# Mutating a nanobody against a PIN family toxin

The target is a putative toxin-antitoxin system toxin component, PIN family, from Actinomycetota.

Target sequence: MIKVCLDTNVFVSGIISPSGAPYEVLEAWRNREFVLLTSDEIITEVSKVLQYPKIKSAFSLTDEEIEKYVSLLSKYSQRTPGELKIDVIAEDPSDNMFLVCAVEGKADFIISGDNHLLQIGTYQGIQIVTPREFIKQLRP

Starting nanobody, numbered sequentially: QVQLVESGGGLVQPGRSLRLSCAASGYDIRYLEMAWYRQAPGKQRELVASIYIDGDADYADSVKGRFTISRDNGKNTVYLQMNSLKPEDTAVYYCNVLYTNYWGQGTQVTVSS

Modelled complex:
């Protein structure tokens, strides 16, 4: 079964949108079509962004709903330790956590909406693709 | 409350250009897939262009090569650059959060000799 790491933008977009490629990526996870890789750092970042007023208020998310998503990510993902030191992305160092997670978890893909990650293309055999590119590969 | 406000429409001659803007408030468009639709008199509203969270875009066949959708997340604004305008492009243009019922009020574009 393929192993996939998602960036924060894909998580948040997939959670708040009722359709589209980020949503379909999360639905594929729910249907057990891939193993989702996360780390504590990634889950914390997703939780933080969901708390932003322009996300939380705009989509009427409650604290309880956000806690439920965090719990689902914690329970139904394969966690990685976050111990590797990777400093490839200088412009936004927080994005290196997705590379750490992907390398530690032996990911096949990183799914990203971030140009800094996408510009890498392939990292240690890990393909970095958009949500739309991933869904096309999953459902040819 | 969440609001989308379109601007930049007007009356222009065929072959000219217009740039539409959609300013969002109450949303952070960085995490949203956004779209422009249009509705001509007597027709159903149709998708013109969409822009995804990675910046990639899709276009209706009738506007491909002439229209460009773009986003500026820092200004929380989506744009539609419309070049080589034709009378068939005459419509009210609406900004939309893709897949949702969140719409702007629309801006009129009229292409006439």
């Amino acid at each position: 079964m393929i192993k996939v790491c998602l960036d924060t933008n894909v998580f948040v977009s997939g959670i708040i949108s009722p359709s589209g490629a980020p949503y379909e990526v999360l639905e594929a996870w729910r249907n057990r079509e891939f193993v989702l890789l996360t780390s504590d750092e990634i889950i914390t970042e997703v939780s933080k962004v969901l708390q932003y007023p322009k996300i939380k208020s705009a989509f009427s998310l409650t604290d309880e709903e956000i806690e439920k998503y965090v719990s689902l990510l914690s329970k139904y993902s394969q966690r990685t330790p976050g111990e590797l030191k990777i400093d490839v992305i200088a412009e936004d160092p927080s994005d290196n956590m997705f590379l750490v997670c992907a390398v530690e978890g032996k990911a096949d893909f990183i799914i990203s909406g971030d140009n800094h990650l996408l510009q890498i293309g392939t990292y240690q055999g890990i393909q970095i693709v958009t949500p739309r590119e991933f869904i096309k590969q999953l459902r040819p | 409350q969440v609001q989308l406000v379109e601007s930049g429409g007007g009356l222009v001659q065929p072959g000219r250009s217009l740039r539409l803007s959609c300013a969002a408030s109450g949303y952070d468009i960085r995490y949203l897939e956004m779209a422009w639709y249009r509705q001509a008199p007597g027709k159903q509203r149709e998708l013109v262009a969409s822009i995804y969270i990675d910046g990639d875009a899709d276009y209706a066949d009738s506007v491909k090569g002439r229209f460009t959708i773009s986003r500026d997340n820092g200004k929380n604004t989506v744009y539609l650059q419309m070049n080589s305008l034709k009378p068939e492009d005459t419509a009210v243009y609406y900004c939309n959060v893709l897949y949702t019922n969140y719409w702007g009020q629309g801006t009129q574009v009229t292409v006439s000799s």

All structures and binding outcomes here are computed predictions, not laboratory measurements.

## Tyr52Gln

With the starting nanobody as the template, Tyr52Gln in CDR2 is predicted to impair binding severely. The tyrosine lies against the target's Arg132, whereas the candidate cannot be placed reliably. An aromatic face suits arginine's flat, charged end, and glutamine probably cannot replace it.

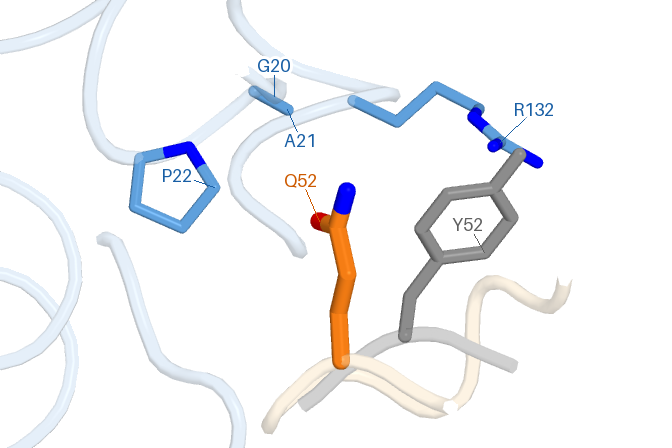
Tyr52Gln near target Gly20, Pro22 and Arg132, with the old side chain gray, the new one orange and target residues blue. Dashes in these pictures mark polar contacts in a single prediction; some don't hold up in repeat predictions, and the text doesn't count them.

## Glu33Lys

Predicted affinity decreases sharply with Glu33Lys in CDR1. The glutamate only grazes target Gly20 and Pro22, yet reversing its charge leaves no dependable binding arrangement. Such light contacts do not explain so large an effect.

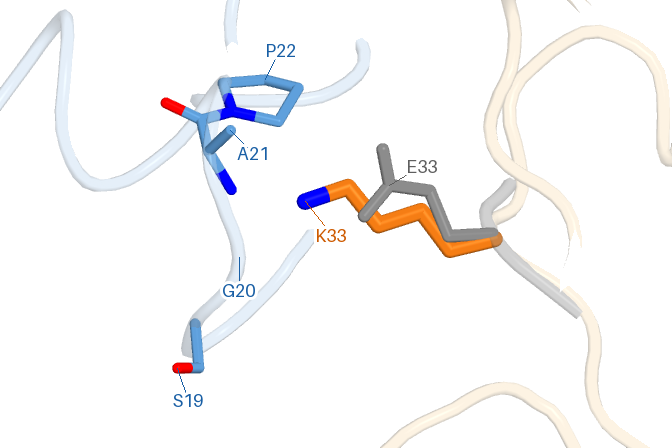
Glu33Lys overlaid on the template's pose, near target Ser19, Gly20 and Pro22.

## Tyr27Arg

Tyr27Arg, also in CDR1, underperforms badly in silico. The tyrosine covers target Ala58 and Phe59, while the arginine candidate's position is uncertain. This nonpolar patch likely offers little compensation for pulling a charge out of water.

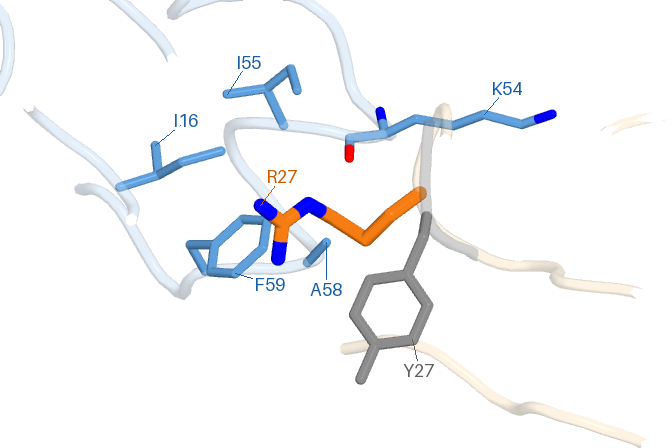
Tyr27Arg overlaid on the template's pose, near target Ala58 and Phe59.

## Asp54Ser and Asp58Gly

Together, these CDR2 mutations are predicted to weaken binding greatly. In the template, Asp54 rests on target Gly113 and Thr130, and Asp58 forms a salt bridge with target Arg132. The candidate has no convincing fit. Losing that bridge is a plausible cause, though neither mutation is tested alone.

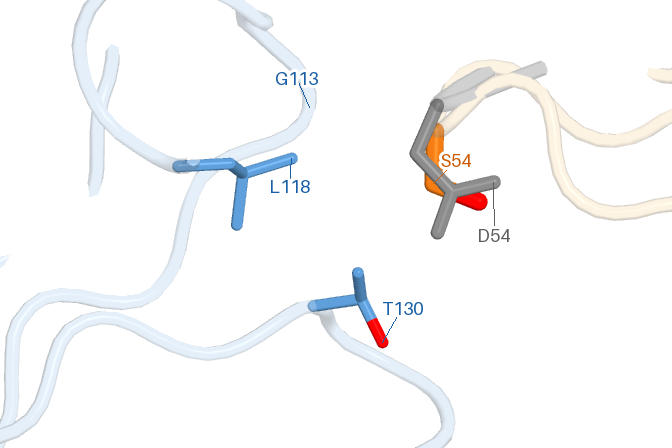
Asp54Ser overlaid on the template's pose, near target Gly113, Leu118 and Thr130.

## Gly26Gln and Tyr31Phe

This CDR1 pair is predicted to impair binding. Gly26 just brushes target Lys54 and Ala58, while Tyr31 nestles among target Asn9, Val12, Val49 and Ile55, its backbone hydrogen-bonded to target Ser13. The candidate's placement is unreliable. Either the missing hydroxyl or the loss of glycine's flexibility could be responsible.

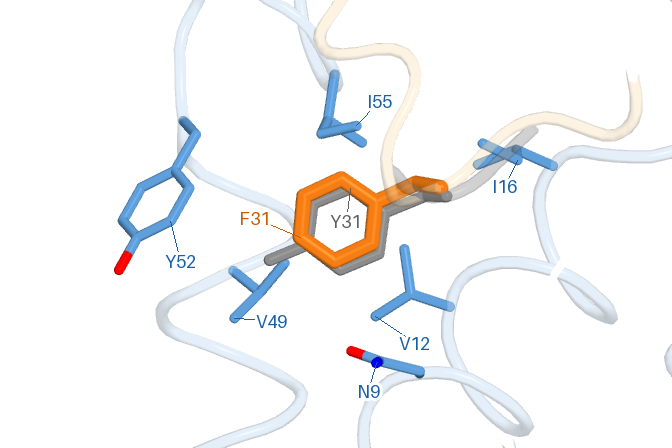
Tyr31Phe overlaid on the template's pose, among target Asn9, Val12, Val49 and Ile55.

## Gly26Asp and Ile53Leu

Predicted affinity increases with Gly26Asp in CDR1 and Ile53Leu in CDR2. Like the glycine, Asp26 hardly reaches target Lys54 and Ala58. Leu53 keeps isoleucine's contacts with target Asn9, Val10 and Ser13 but gives up Pro22.

Elsewhere, the backbone of binder Ser25 gains a hydrogen bond to target Lys54, binder Tyr102 settles against target Phe59, and binder Val2 leaves target Ala58. The benefit may come from this small readjustment, but cannot be assigned to either mutation. Both enter the template.

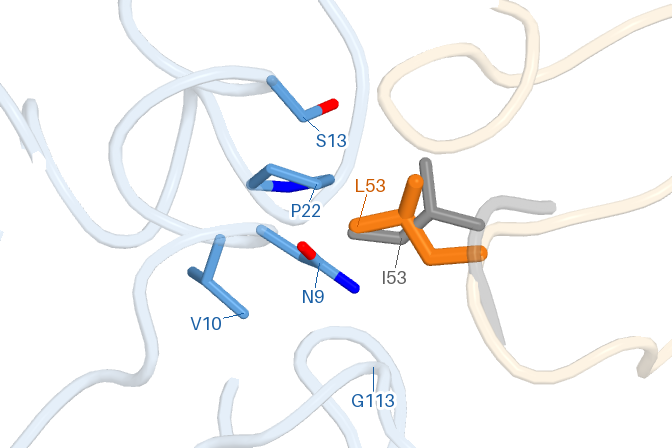
Ile53Leu beside target Asn9, Val10, Ser13 and Pro22.

## Asp28Trp and Tyr102Glu

The candidate with Asp28Trp in CDR1 and Tyr102Glu in CDR3 underperforms in silico. Position 28 trades target Lys54 for the target's Tyr52, and position 102 loses target Phe59 without finding a steady partner. Binder Ser25 also loses its hydrogen bond, and binder Tyr31 lets go of target Ile55. The new tryptophan contact apparently cannot offset these losses.

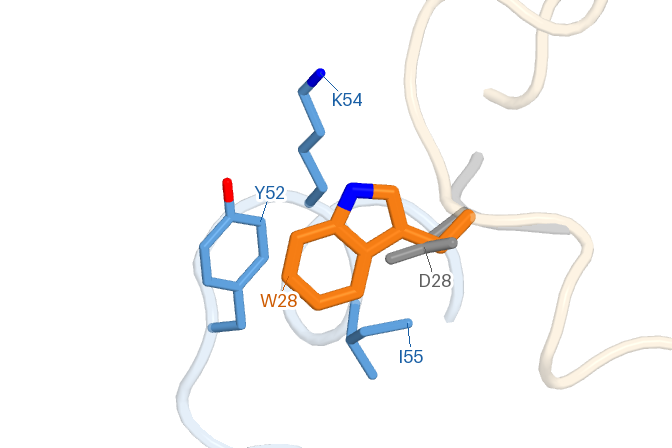
Asp28Trp near the target's Tyr52, Lys54 and Ile55.

## Tyr31Gln and Leu53Gly

Combining Tyr31Gln with Leu53Gly is predicted to weaken binding. The original side chains together cover target Asn9, Val10, Val12, Ser13, Val49 and Ile55. Neither replacement makes lasting contact, and the nanobody sits differently on the target. Removing two bulky groups at once probably leaves too little to anchor it.

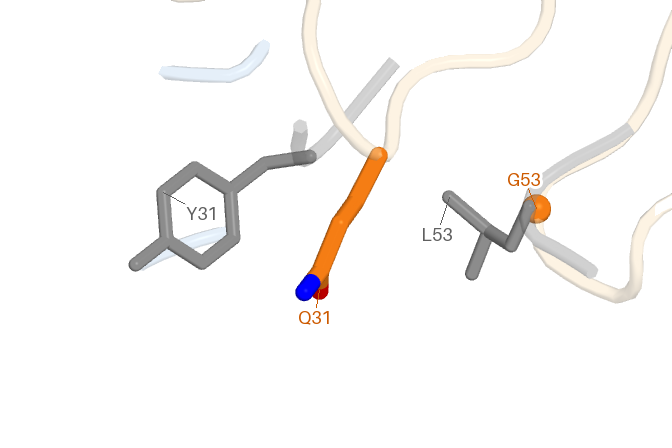
Tyr31Gln and Leu53Gly, with the old binder overlaid on the new pose and no target residue close enough to draw.

## Asp26Tyr and Glu33Met

These CDR1 mutations bring a steep decrease in predicted affinity. In the template, Asp26 skims target Lys54 and Ala58, and Glu33 now leans on target Pro22. No trustworthy arrangement emerges for the candidate. Both mutations remove a negative charge, and this comparison cannot separate their effects.

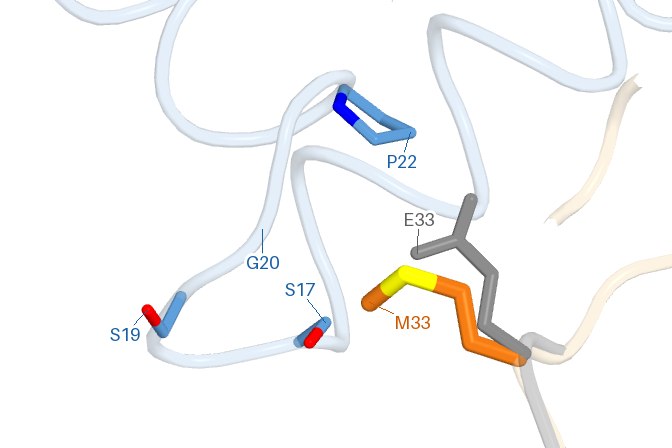
Glu33Met overlaid on the template's pose, near target Ser17, Gly20 and Pro22.

## Leu32Arg

Leu32Arg in CDR1 is predicted to impair binding heavily. Leucine sits against target Ile16 and Phe59, a good match of nonpolar side chains, whereas the candidate lacks a credible fit. Arginine is likely too long and too polar for this spot.

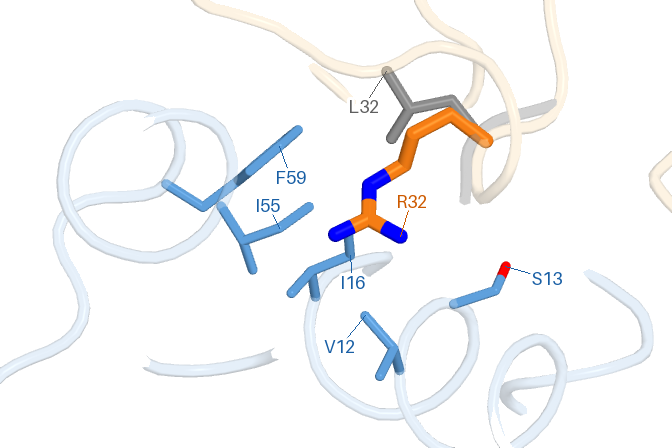
Leu32Arg overlaid on the template's pose, near target Ile16, Ile55 and Phe59.

## Tyr99Glu

In silico, the CDR3 mutation Tyr99Glu underperforms by a wide margin. Tyrosine lies along the target loop formed by Pro18, Ser19 and Gly20; with glutamate, the complex becomes uncertain. Proline and exposed backbone make a good seat for a ring, and presumably offer a carboxylate much less.

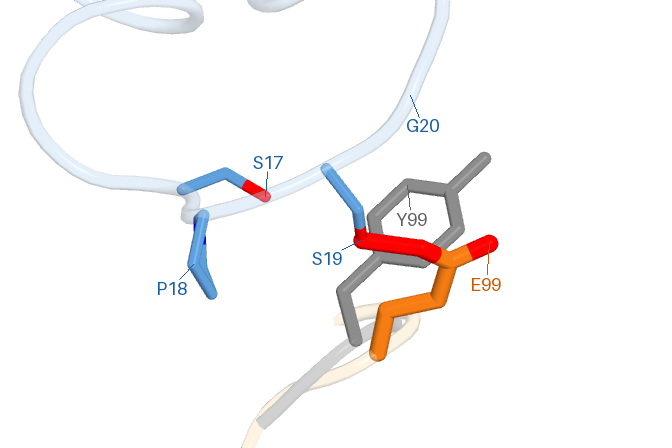
Tyr99Glu beside target Ser17, Pro18, Ser19 and Gly20.

## Leu53Gln

Predicted affinity decreases drastically with Leu53Gln. The leucine fits against target Asn9, Val10 and Ser13, but the glutamine candidate finds no secure position. As the two side chains are similar in size, the site seems to prefer nonpolar bulk despite its polar neighbors.

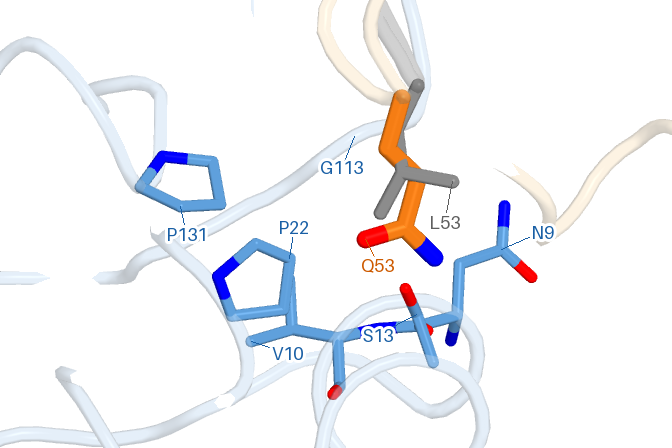
Leu53Gln overlaid on the template's pose, near target Asn9, Val10 and Ser13.

## Tyr31Lys and Leu98Val

Tyr31Lys, paired with Leu98Val in CDR3, is predicted to weaken binding severely. Tyr31 occupies the largely nonpolar site around target Val12, Val49 and Ile55, while Leu98 scarcely meets target Ser17. The candidate cannot be positioned with confidence. Burying lysine's charge is the likelier problem, though the valine may contribute.

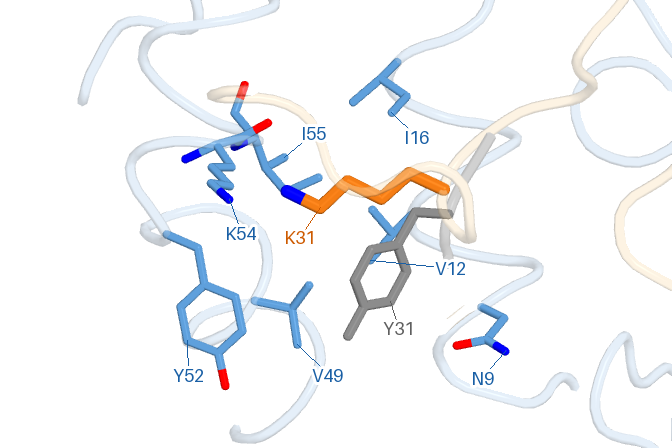
Tyr31Lys overlaid on the template's pose, among target Asn9, Val12, Val49 and Ile55.

## Asp54Asn

Asp54Asn is predicted to improve binding. The aspartate rests on target Gly113, Leu118 and Thr130. Asparagine keeps the first two contacts, and its backbone now hydrogen-bonds to the backbone of target Gly113 and to target Asn115. A neutral side chain of the same shape may let the loop settle more snugly.

The gain comes even though binder Asp56 loses its salt bridge with target Arg132. Asn54 is carried into the template.

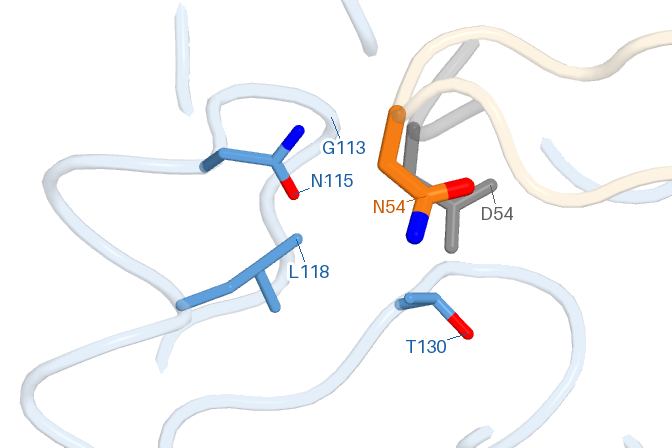
Asp54Asn beside target Gly113, Asn115, Leu118 and Thr130.

## Tyr27Leu

Tyr27Leu outperforms the template in silico. Where tyrosine touches both Ala58 and Phe59 on the target, leucine touches only Phe59. The contacts alone do not explain the gain, but a compact, wholly nonpolar side chain may suit this patch better. The template takes on Leu27.

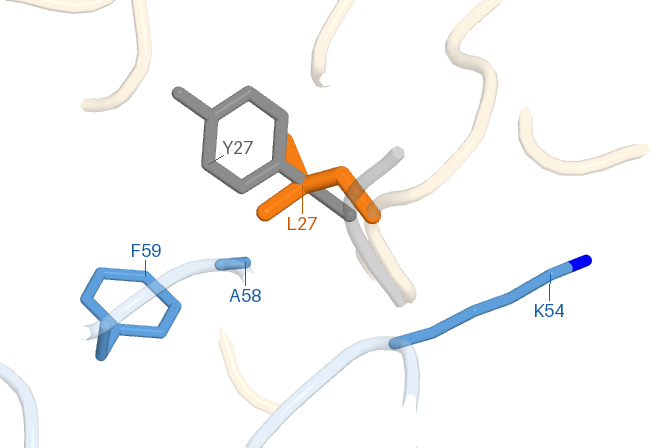
Tyr27Leu near target Lys54, Ala58 and Phe59.

## Leu27His

With Leu27His, predicted affinity decreases. Histidine meets target Phe59 just as leucine does, so the difference probably lies in its greater polarity. That reading also fits the results for arginine and tyrosine here.

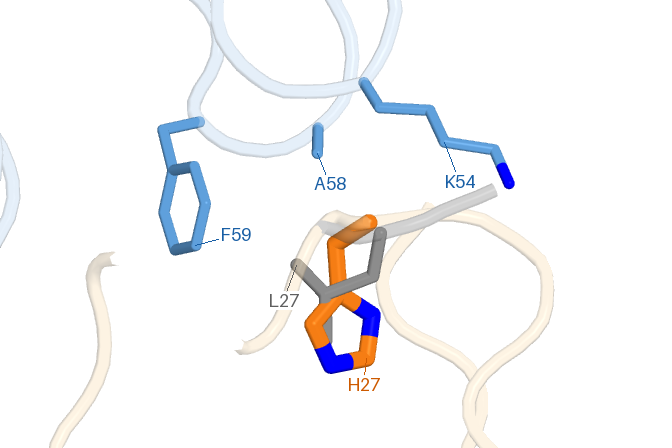
Leu27His near target Lys54, Ala58 and Phe59.

## Glu33Met

On its own, Glu33Met is predicted to impair binding greatly. The glutamate lies against target Pro22, and the methionine candidate has no well-defined placement. Since lysine also fares poorly here, the carboxylate seems to matter, although the contacts do not reveal why.

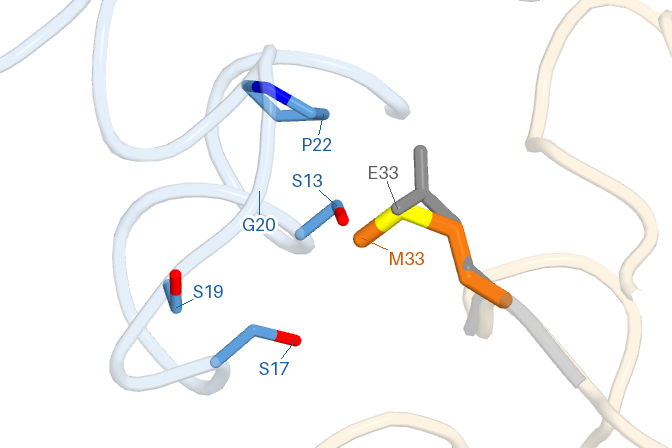
Glu33Met overlaid on the template's pose, near target Ser13, Gly20 and Pro22.

## Tyr52Phe

Tyr52Phe leaves predicted affinity essentially unchanged. Phenylalanine lies against target Arg132 as tyrosine does. Set beside the large loss with glutamine, this suggests that the ring matters and the hydroxyl is dispensable. The template keeps its tyrosine.

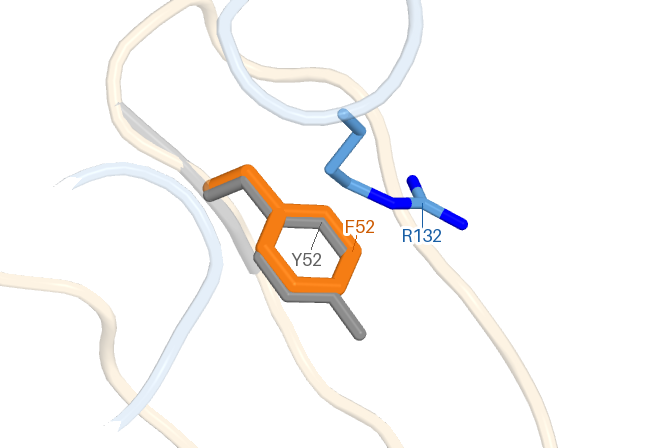
Tyr52Phe beside target Arg132.

## What the predictions favor for this target

The best design carries Gly26Asp, Tyr27Leu, Ile53Leu and Asp54Asn. It far outperforms the starting nanobody in silico, and its interface is modelled with confidence.

Final sequence: QVQLVESGGGLVQPGRSLRLSCAASDLDIRYLEMAWYRQAPGKQRELVASIYLNGDADYADSVKGRFTISRDNGKNTVYLQMNSLKPEDTAVYYCNVLYTNYWGQGTQVTVSS

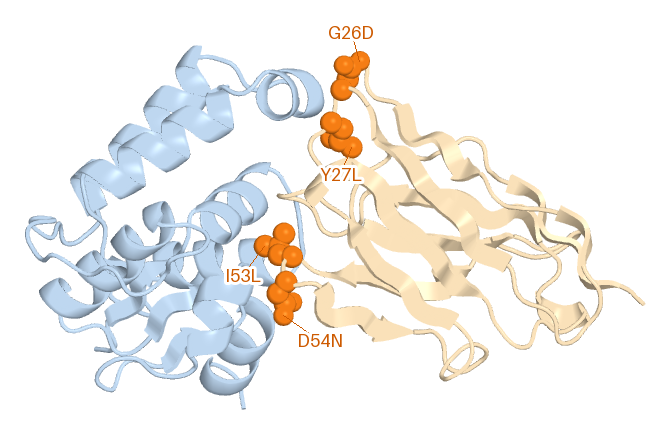
The final complex, with the target pale blue, the binder pale orange and side chains that differ from the start as orange spheres.

The predictions favor nonpolar side chains against the target's helices: binder Leu27 and Leu32 on target Phe59, with Leu32 also reaching Ile16, and binder Leu53 on target Asn9, Val10 and Ser13. Binder Tyr31 fills the site by target Val12, Val49 and Ile55, and binder Tyr102 adds to the cover on target Phe59. Both tyrosines look worth keeping, though they are only ever mutated alongside another residue.

Target Arg132 is best served by an aromatic ring at binder position 52, accompanied by a salt bridge from binder Asp58. The target's Pro18 to Gly20 loop favors binder Tyr99, and neutral Asn54 suits the backbone hydrogen bonding at target Gly113 and Asn115.

The changes to avoid are charged or strongly polar side chains at binder positions 27, 32 and 53, loss of the ring at 52 or 99, and replacement of Glu33, whose modest contact understates its predicted importance.